# Tuning a nanobody against a MarR-type helical surface

A helical surface of alanines and threonines offers a binder only small side chains to grip, and any charged neighbours are costly to pull out of water without a partner. That was the problem on this target, an HTH marR-type domain-containing protein. All the structures and binding outcomes here came from computation, and none was measured.

Target sequence: MPNPPDELTREIVGLFAAINRRYSQESEAAATTHELTPLQAKALLATEDPVPMRRIADRLHAEPSNVTVIIDRLEAGGLVERSPDPGDRRVKRVAATTAGRTVAADLRARMPFAADPLAPLTAQQRENLRELLQLILDA

Starting nanobody: EVQLVESGGGQVETGGSLRLSCQASGSIDPSWIIAWFRQRPGKEREFVATIMLSDGSTTYGSSVKGRFTISRDNAKSTVYLQMNSLKPEDTAVYYCYALRKSYSSWGQGTQVTVSS

Predicted starting complex, target first:
Amino acid sequence: MPNPPDELTREIVGLFAAINRRYSQESEAAATTHELTPLQAKALLATEDPVPMRRIADRLHAEPSNVTVIIDRLEAGGLVERSPDPGDRRVKRVAATTAGRTVAADLRARMPFAADPLAPLTAQQRENLRELLQLILDA
Amino acid sequence: EVQLVESGGGQVETGGSLRLSCQASGSIDPSWIIAWFRQRPGKEREFVATIMLSDGSTTYGSSVKGRFTISRDNAKSTVYLQMNSLKPEDTAVYYCYALRKSYSSWGQGTQVTVSS
């Protein structure tokens, strides 16, 4: 039988869960300040420059139909606007309005990791952490 | 509808300071977000600073962070932009912008000119 995870492995997995919970809580708190969901806030931040809907879907890791609903909601709130792509009228670009840019500026200050969360780490520790995380993800 | 009147613009030498004011007609309440934008010659309007009246939190554009401070005086229905360590690239028309859900309003703008 395979050995159960040792106590250090369980402790590290618990730290990942705690970091993820913190990220989720901070995202929700920031978005709620503006009566948005976390995904709506993330979508708004992705429209600083005009972008195709596809680029927003990629950034959110979301299905195109879900992105359409999110953008419809943001547009109804006056935070984004759609326009035809000059090179292909069947492609829509989405950009933040002045209202959207104003909201986005505040969101950037509140969203997770707006302050440098790695400030306690040395440059070497940050590099080591990156390598270790990449090894785990590659497995 | 809220009307906004900016004042305090003018000409100043590099390294100098100015304080802009944005006074709102009628009362502004905690549901408003107040921001400053500027338009440099030949450029689009760009974000400068914002203050959330609900909790007083402030955010700044990267080109002005550390040099500009946005603040408010609720008794006077006024938002200020303190501009220190001014540079020639800060030369612009500065606009006050007020936002509450579906309502927004612009001031007429005030010219700031920073000479070298």

Numbering runs sequentially along each chain, not by an antibody scheme. The site comprised the target's helical stretch from Thr98 to Arg110, plus nearby His34 and Glu35. Each step changed the incumbent, meaning the best design so far, and was judged against it.

## Step 1: p.Tyr97Thr

Putting threonine at CDR3 position 97 was predicted to destabilize the complex greatly. The tyrosine had rested against target Thr98 and Ala99 and hydrogen-bonded to the Ala99 backbone. The variant had no reliable pose, but threonine was probably too short to do either job.

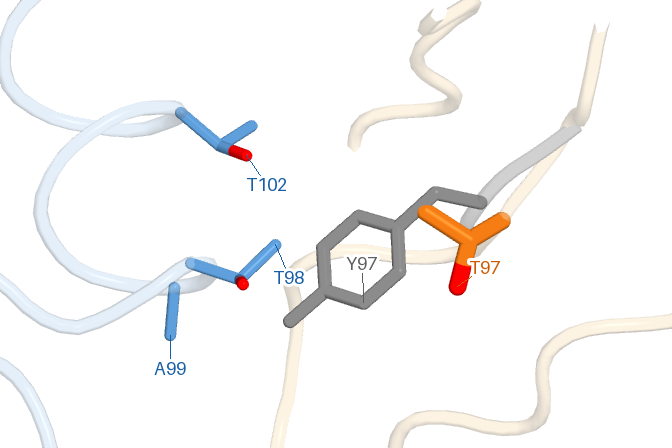
The p.Tyr97Thr variant overlaid on the earlier pose, with the old side chain gray, the new one orange, and target Thr98, Ala99 and Thr102 blue. In every panel, a dashed line is a polar contact in that particular model; the description keeps to bonds found in a majority of the models.

## Step 2: p.Ala35Gly/p.Ser57Arg/p.Leu99Trp

This trio was predicted to be strongly destabilizing and could not be placed confidently. Binder Ala35 had grazed target Thr102, Ser57 had hydrogen-bonded to target Arg110, and Leu99 had covered target Ala99 and Thr102. Repulsion between arginines and crowding by tryptophan were both plausible, but neither was isolated.

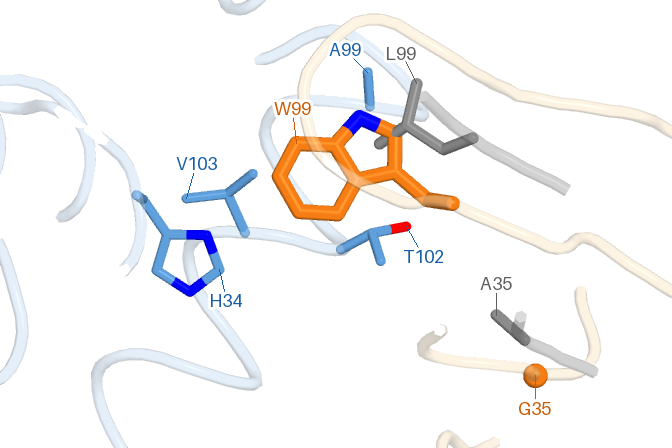
Changes p.Leu99Trp/p.Ala35Gly beside target His34, Ala99, Thr102 and Val103.

## Step 3: p.Ser57Phe/p.Thr59Asp/p.Tyr97Phe

A large predicted destabilization followed these changes, leaving the pose uncertain. The phenylalanines lacked the hydroxyls available for bonding to target Arg110 and the Ala99 backbone. Aspartate also put a charge where binder Thr59 had leaned on target Ala105.

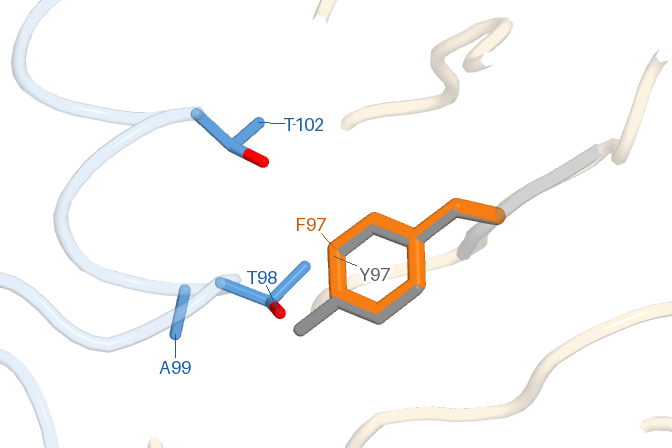
The p.Tyr97Phe change on the earlier pose, with target Thr98, Ala99 and Thr102.

## Step 4: p.Ala35Ser/p.Thr50Phe/p.Met52His

Together, these were predicted to destabilize the complex severely. Binder Ala35 and Thr50 had only brushed the helix, while Met52 lay against target His34 and Asp106. A ring at position 50 may not have fitted, though no dependable pose emerged to check.

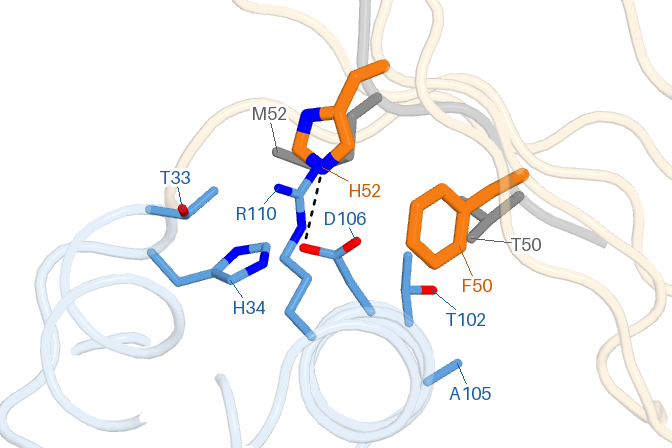
Changes p.Met52His/p.Thr50Phe near target His34, Thr102, Ala105 and Asp106.

## Step 5: p.Ile33Ser/p.Thr50Tyr/p.Tyr97Thr

The predicted complex was far less stable with this set, and its geometry was unresolved. Serine shortened the CDR1 side chain that had met target Thr102, and tyrosine added bulk nearby. However, p.Tyr97Thr had already been very costly alone.

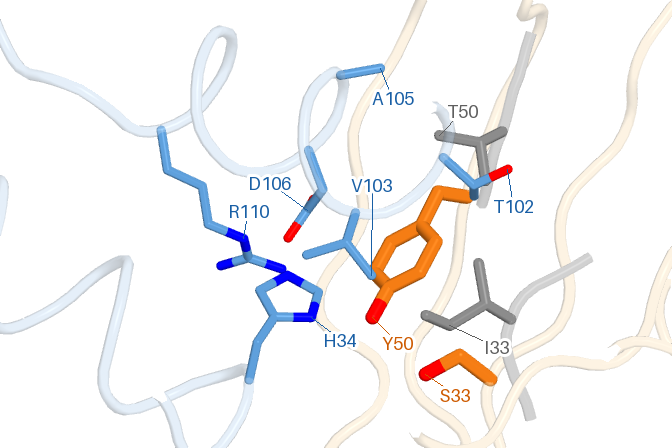
Changes p.Thr50Tyr/p.Ile33Ser with target Thr102, Ala105 and Asp106.

## Step 6: p.Thr59Leu

Leucine at CDR2 position 59 was predicted to destabilize the complex sharply. Threonine had sat against target Ala105, and no convincing arrangement was found without it. The spot may have been too tight or too polar for leucine.

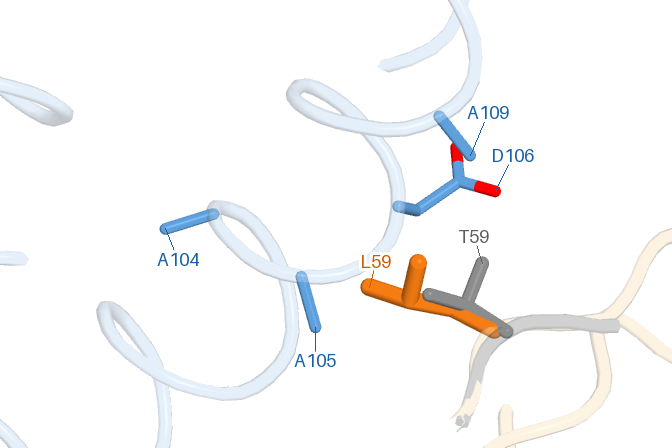
The p.Thr59Leu change on the earlier pose, beside target Ala105, Asp106 and Ala109.

## Step 7: p.Leu99His

Histidine at CDR3 position 99 lowered predicted stability. It kept leucine's contact with target Ala99 but lost Thr102. Binder Phe37 and Tyr97 picked up that threonine, apparently without making up for a polar ring replacing an aliphatic side chain.

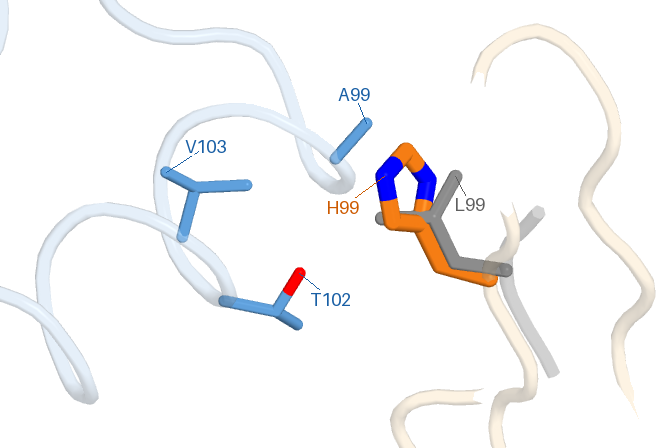
The p.Leu99His change against target Ala99, Thr102 and Val103.

## Step 8: p.Met52Arg/p.Asp55Glu/p.Ser57His

These CDR2 changes were predicted to destabilize the complex. Binder Arg52 gained a hydrogen bond to target His34 and a salt bridge to Asp106, but lay close to the target's positive Arg110. Binder Glu55 preserved the salt bridge to Arg110, while His57 traded a hydrogen bond there for contact with target Ala109. Repulsion may have outweighed the new bonds.

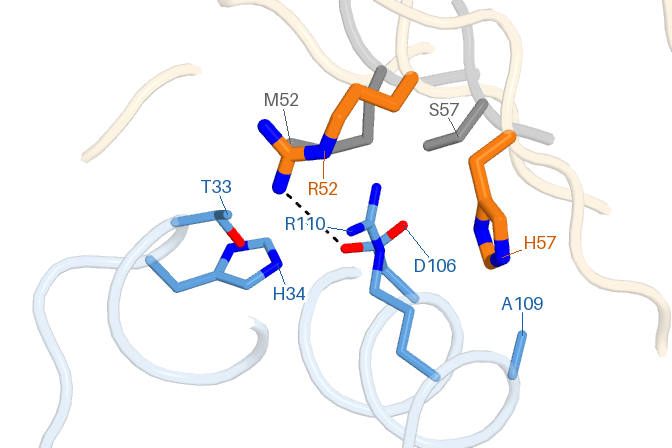
Changes p.Met52Arg/p.Ser57His among target His34, Asp106, Ala109 and Arg110.

## Step 9: p.Ala35Ser/p.Asp55Tyr/p.Leu99Val

Predicted stability fell steeply with this combination, and no trustworthy pose remained. Tyrosine could not reproduce binder Asp55's salt bridge to target Arg110, and valine offered less reach toward target Ala99 and Thr102. Their separate costs were unknown.

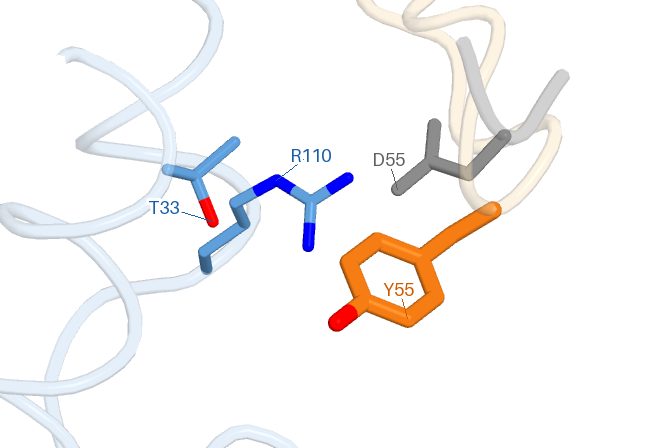
The p.Asp55Tyr change near target Thr33 and Arg110.

## Step 10: p.Leu99Phe

Phenylalanine here was predicted to destabilize the complex. It added target Val103 to leucine's contacts, while binder Thr50 reached target Thr102 and binder Thr59 bonded to target Asp106. Yet binder Met52 left Asp106, and Asp55 lost its salt bridge to target Arg110. The larger ring seemingly gained packing at CDR2's expense. The starting design was still the incumbent.

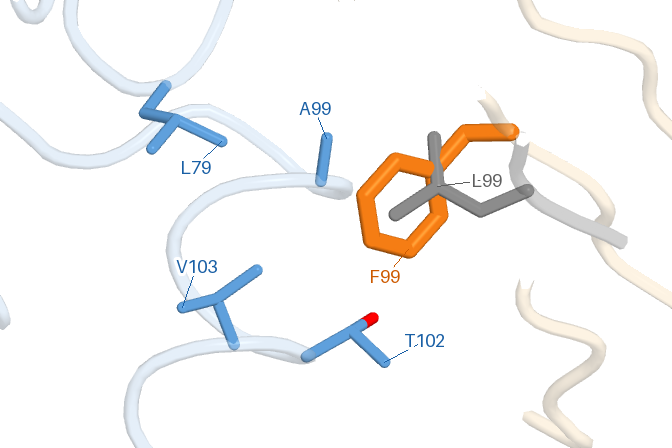
The p.Leu99Phe change with target Leu79, Ala99, Thr102 and Val103.

## Step 11: p.Met52Ser

Serine at CDR2 position 52 was predicted to stabilize the complex, making this variant the incumbent. Methionine's packing against target His34 and Asp106 gave way to a hydrogen bond with Arg110. Binder Ile33 now reached target Asp106, Thr50 met target Ala105, and Thr59 bonded to that alanine's backbone. A small polar residue probably let its neighbours settle closer to the helix.

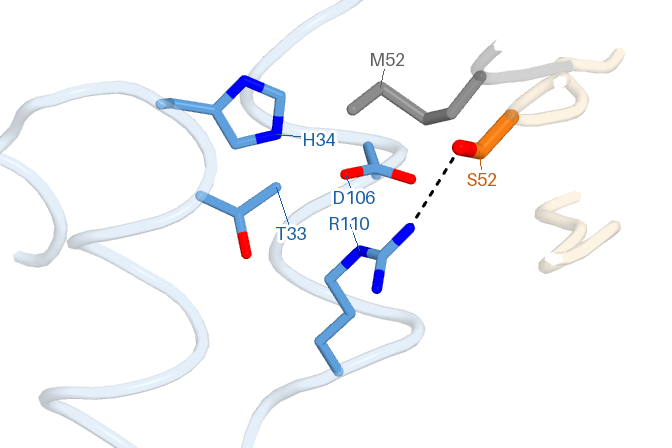
The p.Met52Ser change beside target His34, Asp106 and Arg110.

## Step 12: p.Ile33Leu/p.Ser57Val/p.Ser104Glu

Further stabilization was predicted for these changes, and all three were carried forward. Binder Leu33 kept the contacts with target Thr102 and Asp106. Binder Ser57 had by now only skimmed the surface, whereas valine lay against target Arg110, plausibly using its aliphatic stem. In CDR3, Glu104 just grazed target Ala99, and Tyr97 lost its packing on that alanine. No single change could be credited.

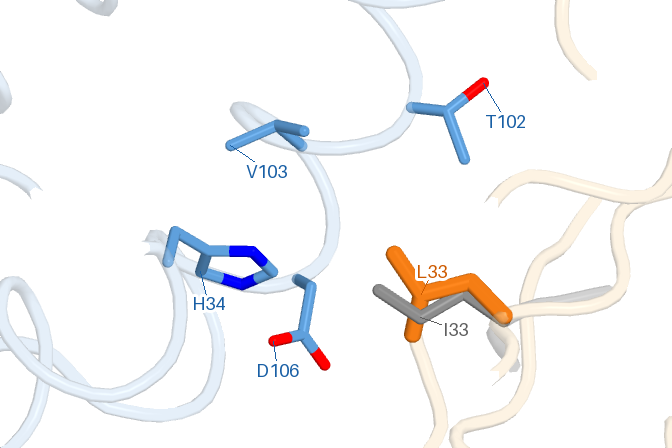
The p.Ile33Leu change among target His34, Thr102, Val103 and Asp106.

## Step 13: p.Ser31Asn/p.Val57Ser/p.Ser102Glu

Relative to the new incumbent, this set was predicted to destabilize the complex. Binder positions 31 and 102 made no persistent target contact before or after, while restoring Ser57 reduced the packing on target Arg110 to a glancing touch. That suggested valine mattered, without excluding indirect effects of the other two.

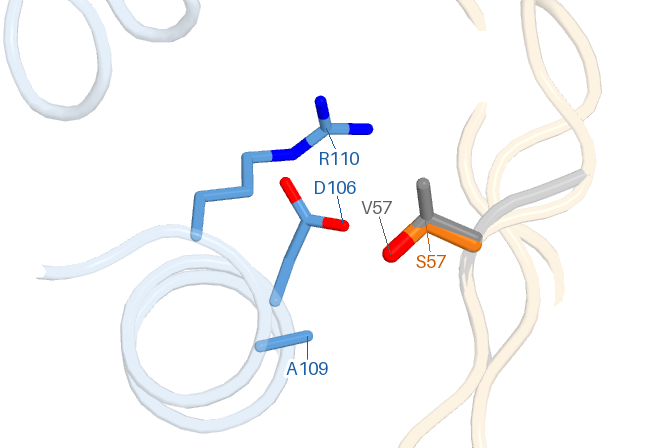
The p.Val57Ser change near target Asp106, Ala109 and Arg110.

## Step 14: p.Leu33Gly/p.Asp55Ala/p.Thr59Ser

Trimming these side chains was predicted to destabilize the complex heavily, with no credible pose. Glycine removed the bulk facing target Thr102 and Asp106, alanine removed the charge paired with target Arg110, and serine dropped a methyl group beside target Ala105.

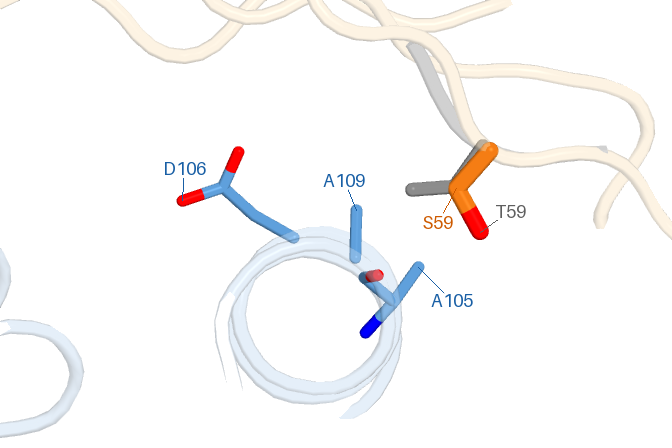
The p.Thr59Ser change on the earlier pose, with target Ala105, Asp106 and Ala109.

## Step 15: p.Asp55Ser

On its own, this CDR2 change was predicted to be strongly destabilizing. Serine made no lasting target contact, so the salt bridge to target Arg110 vanished, along with binder Val57's packing on it. The aspartate may have held that flexible arginine in place for valine.

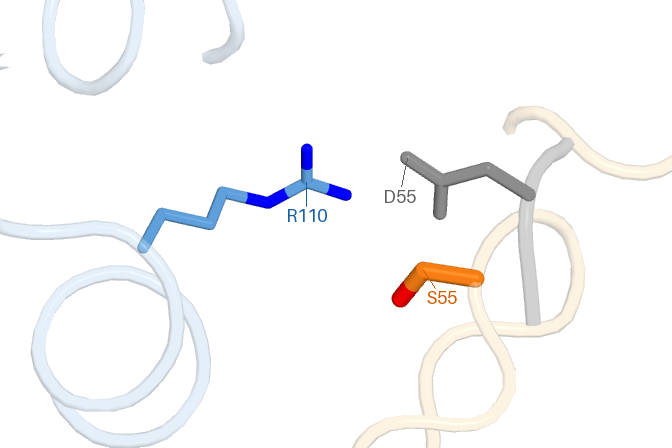
The p.Asp55Ser change beside target Arg110.

## Step 16: p.Leu33Trp/p.Val57Thr/p.Thr59Ser

These changes left predicted stability essentially unchanged, so the incumbent stayed. Binder Trp33 gave up target Thr102, contacted target Thr33, His34 and Asp106, and hydrogen-bonded to Asp106. Binder Thr57, shaped like valine, still rested on target Arg110, and Ser59 retained both the packing and the backbone bond at target Ala105. That made Ser59 a less likely culprit in step 14.

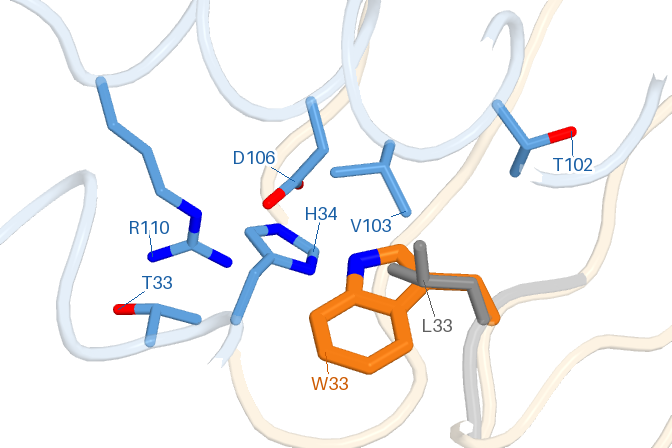
The p.Leu33Trp change with target Thr33, His34, Thr102 and Asp106.

## The resulting design

The best design came from step 12 and carried p.Ile33Leu/p.Met52Ser/p.Ser57Val/p.Ser104Glu. Its complex was predicted to be far more stable than the starting one, with moderate confidence in the modelled interface.

Final nanobody: EVQLVESGGGQVETGGSLRLSCQASGSIDPSWLIAWFRQRPGKEREFVATISLSDGVTTYGSSVKGRFTISRDNAKSTVYLQMNSLKPEDTAVYYCYALRKSYESWGQGTQVTVSS

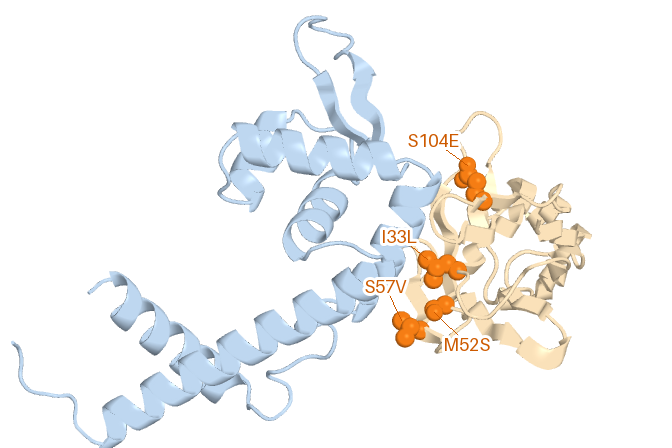
The whole final complex, with the target pale blue, the binder pale orange, and side chains differing from the start as orange spheres.

## What this target wants from a binder

The predictions favored two anchors on the binder: an aspartate at 55 paired with target Arg110, and a tyrosine at 97 reaching target Thr98, Thr102 and the Ala99 backbone. Between them, they favored leucine at binder position 99, small hydroxyl-bearing residues at 52 and 59, a sizeable hydrophobe at 33, and valine or perhaps threonine at 57. The evidence for 33 and 57 came only from combined changes.

Framework Phe37 and Trp106 covered target Thr98, framework Phe47 met target Ala105, and CDR3 Lys101 paired with target Glu35, though none was varied.

The predictions argued against removing either anchor, putting rings at binder position 99 or leucine at 59, and, less certainly, placing positive charge near target Arg110. Extra contacts in one loop did not pay when the salt bridge in another was lost.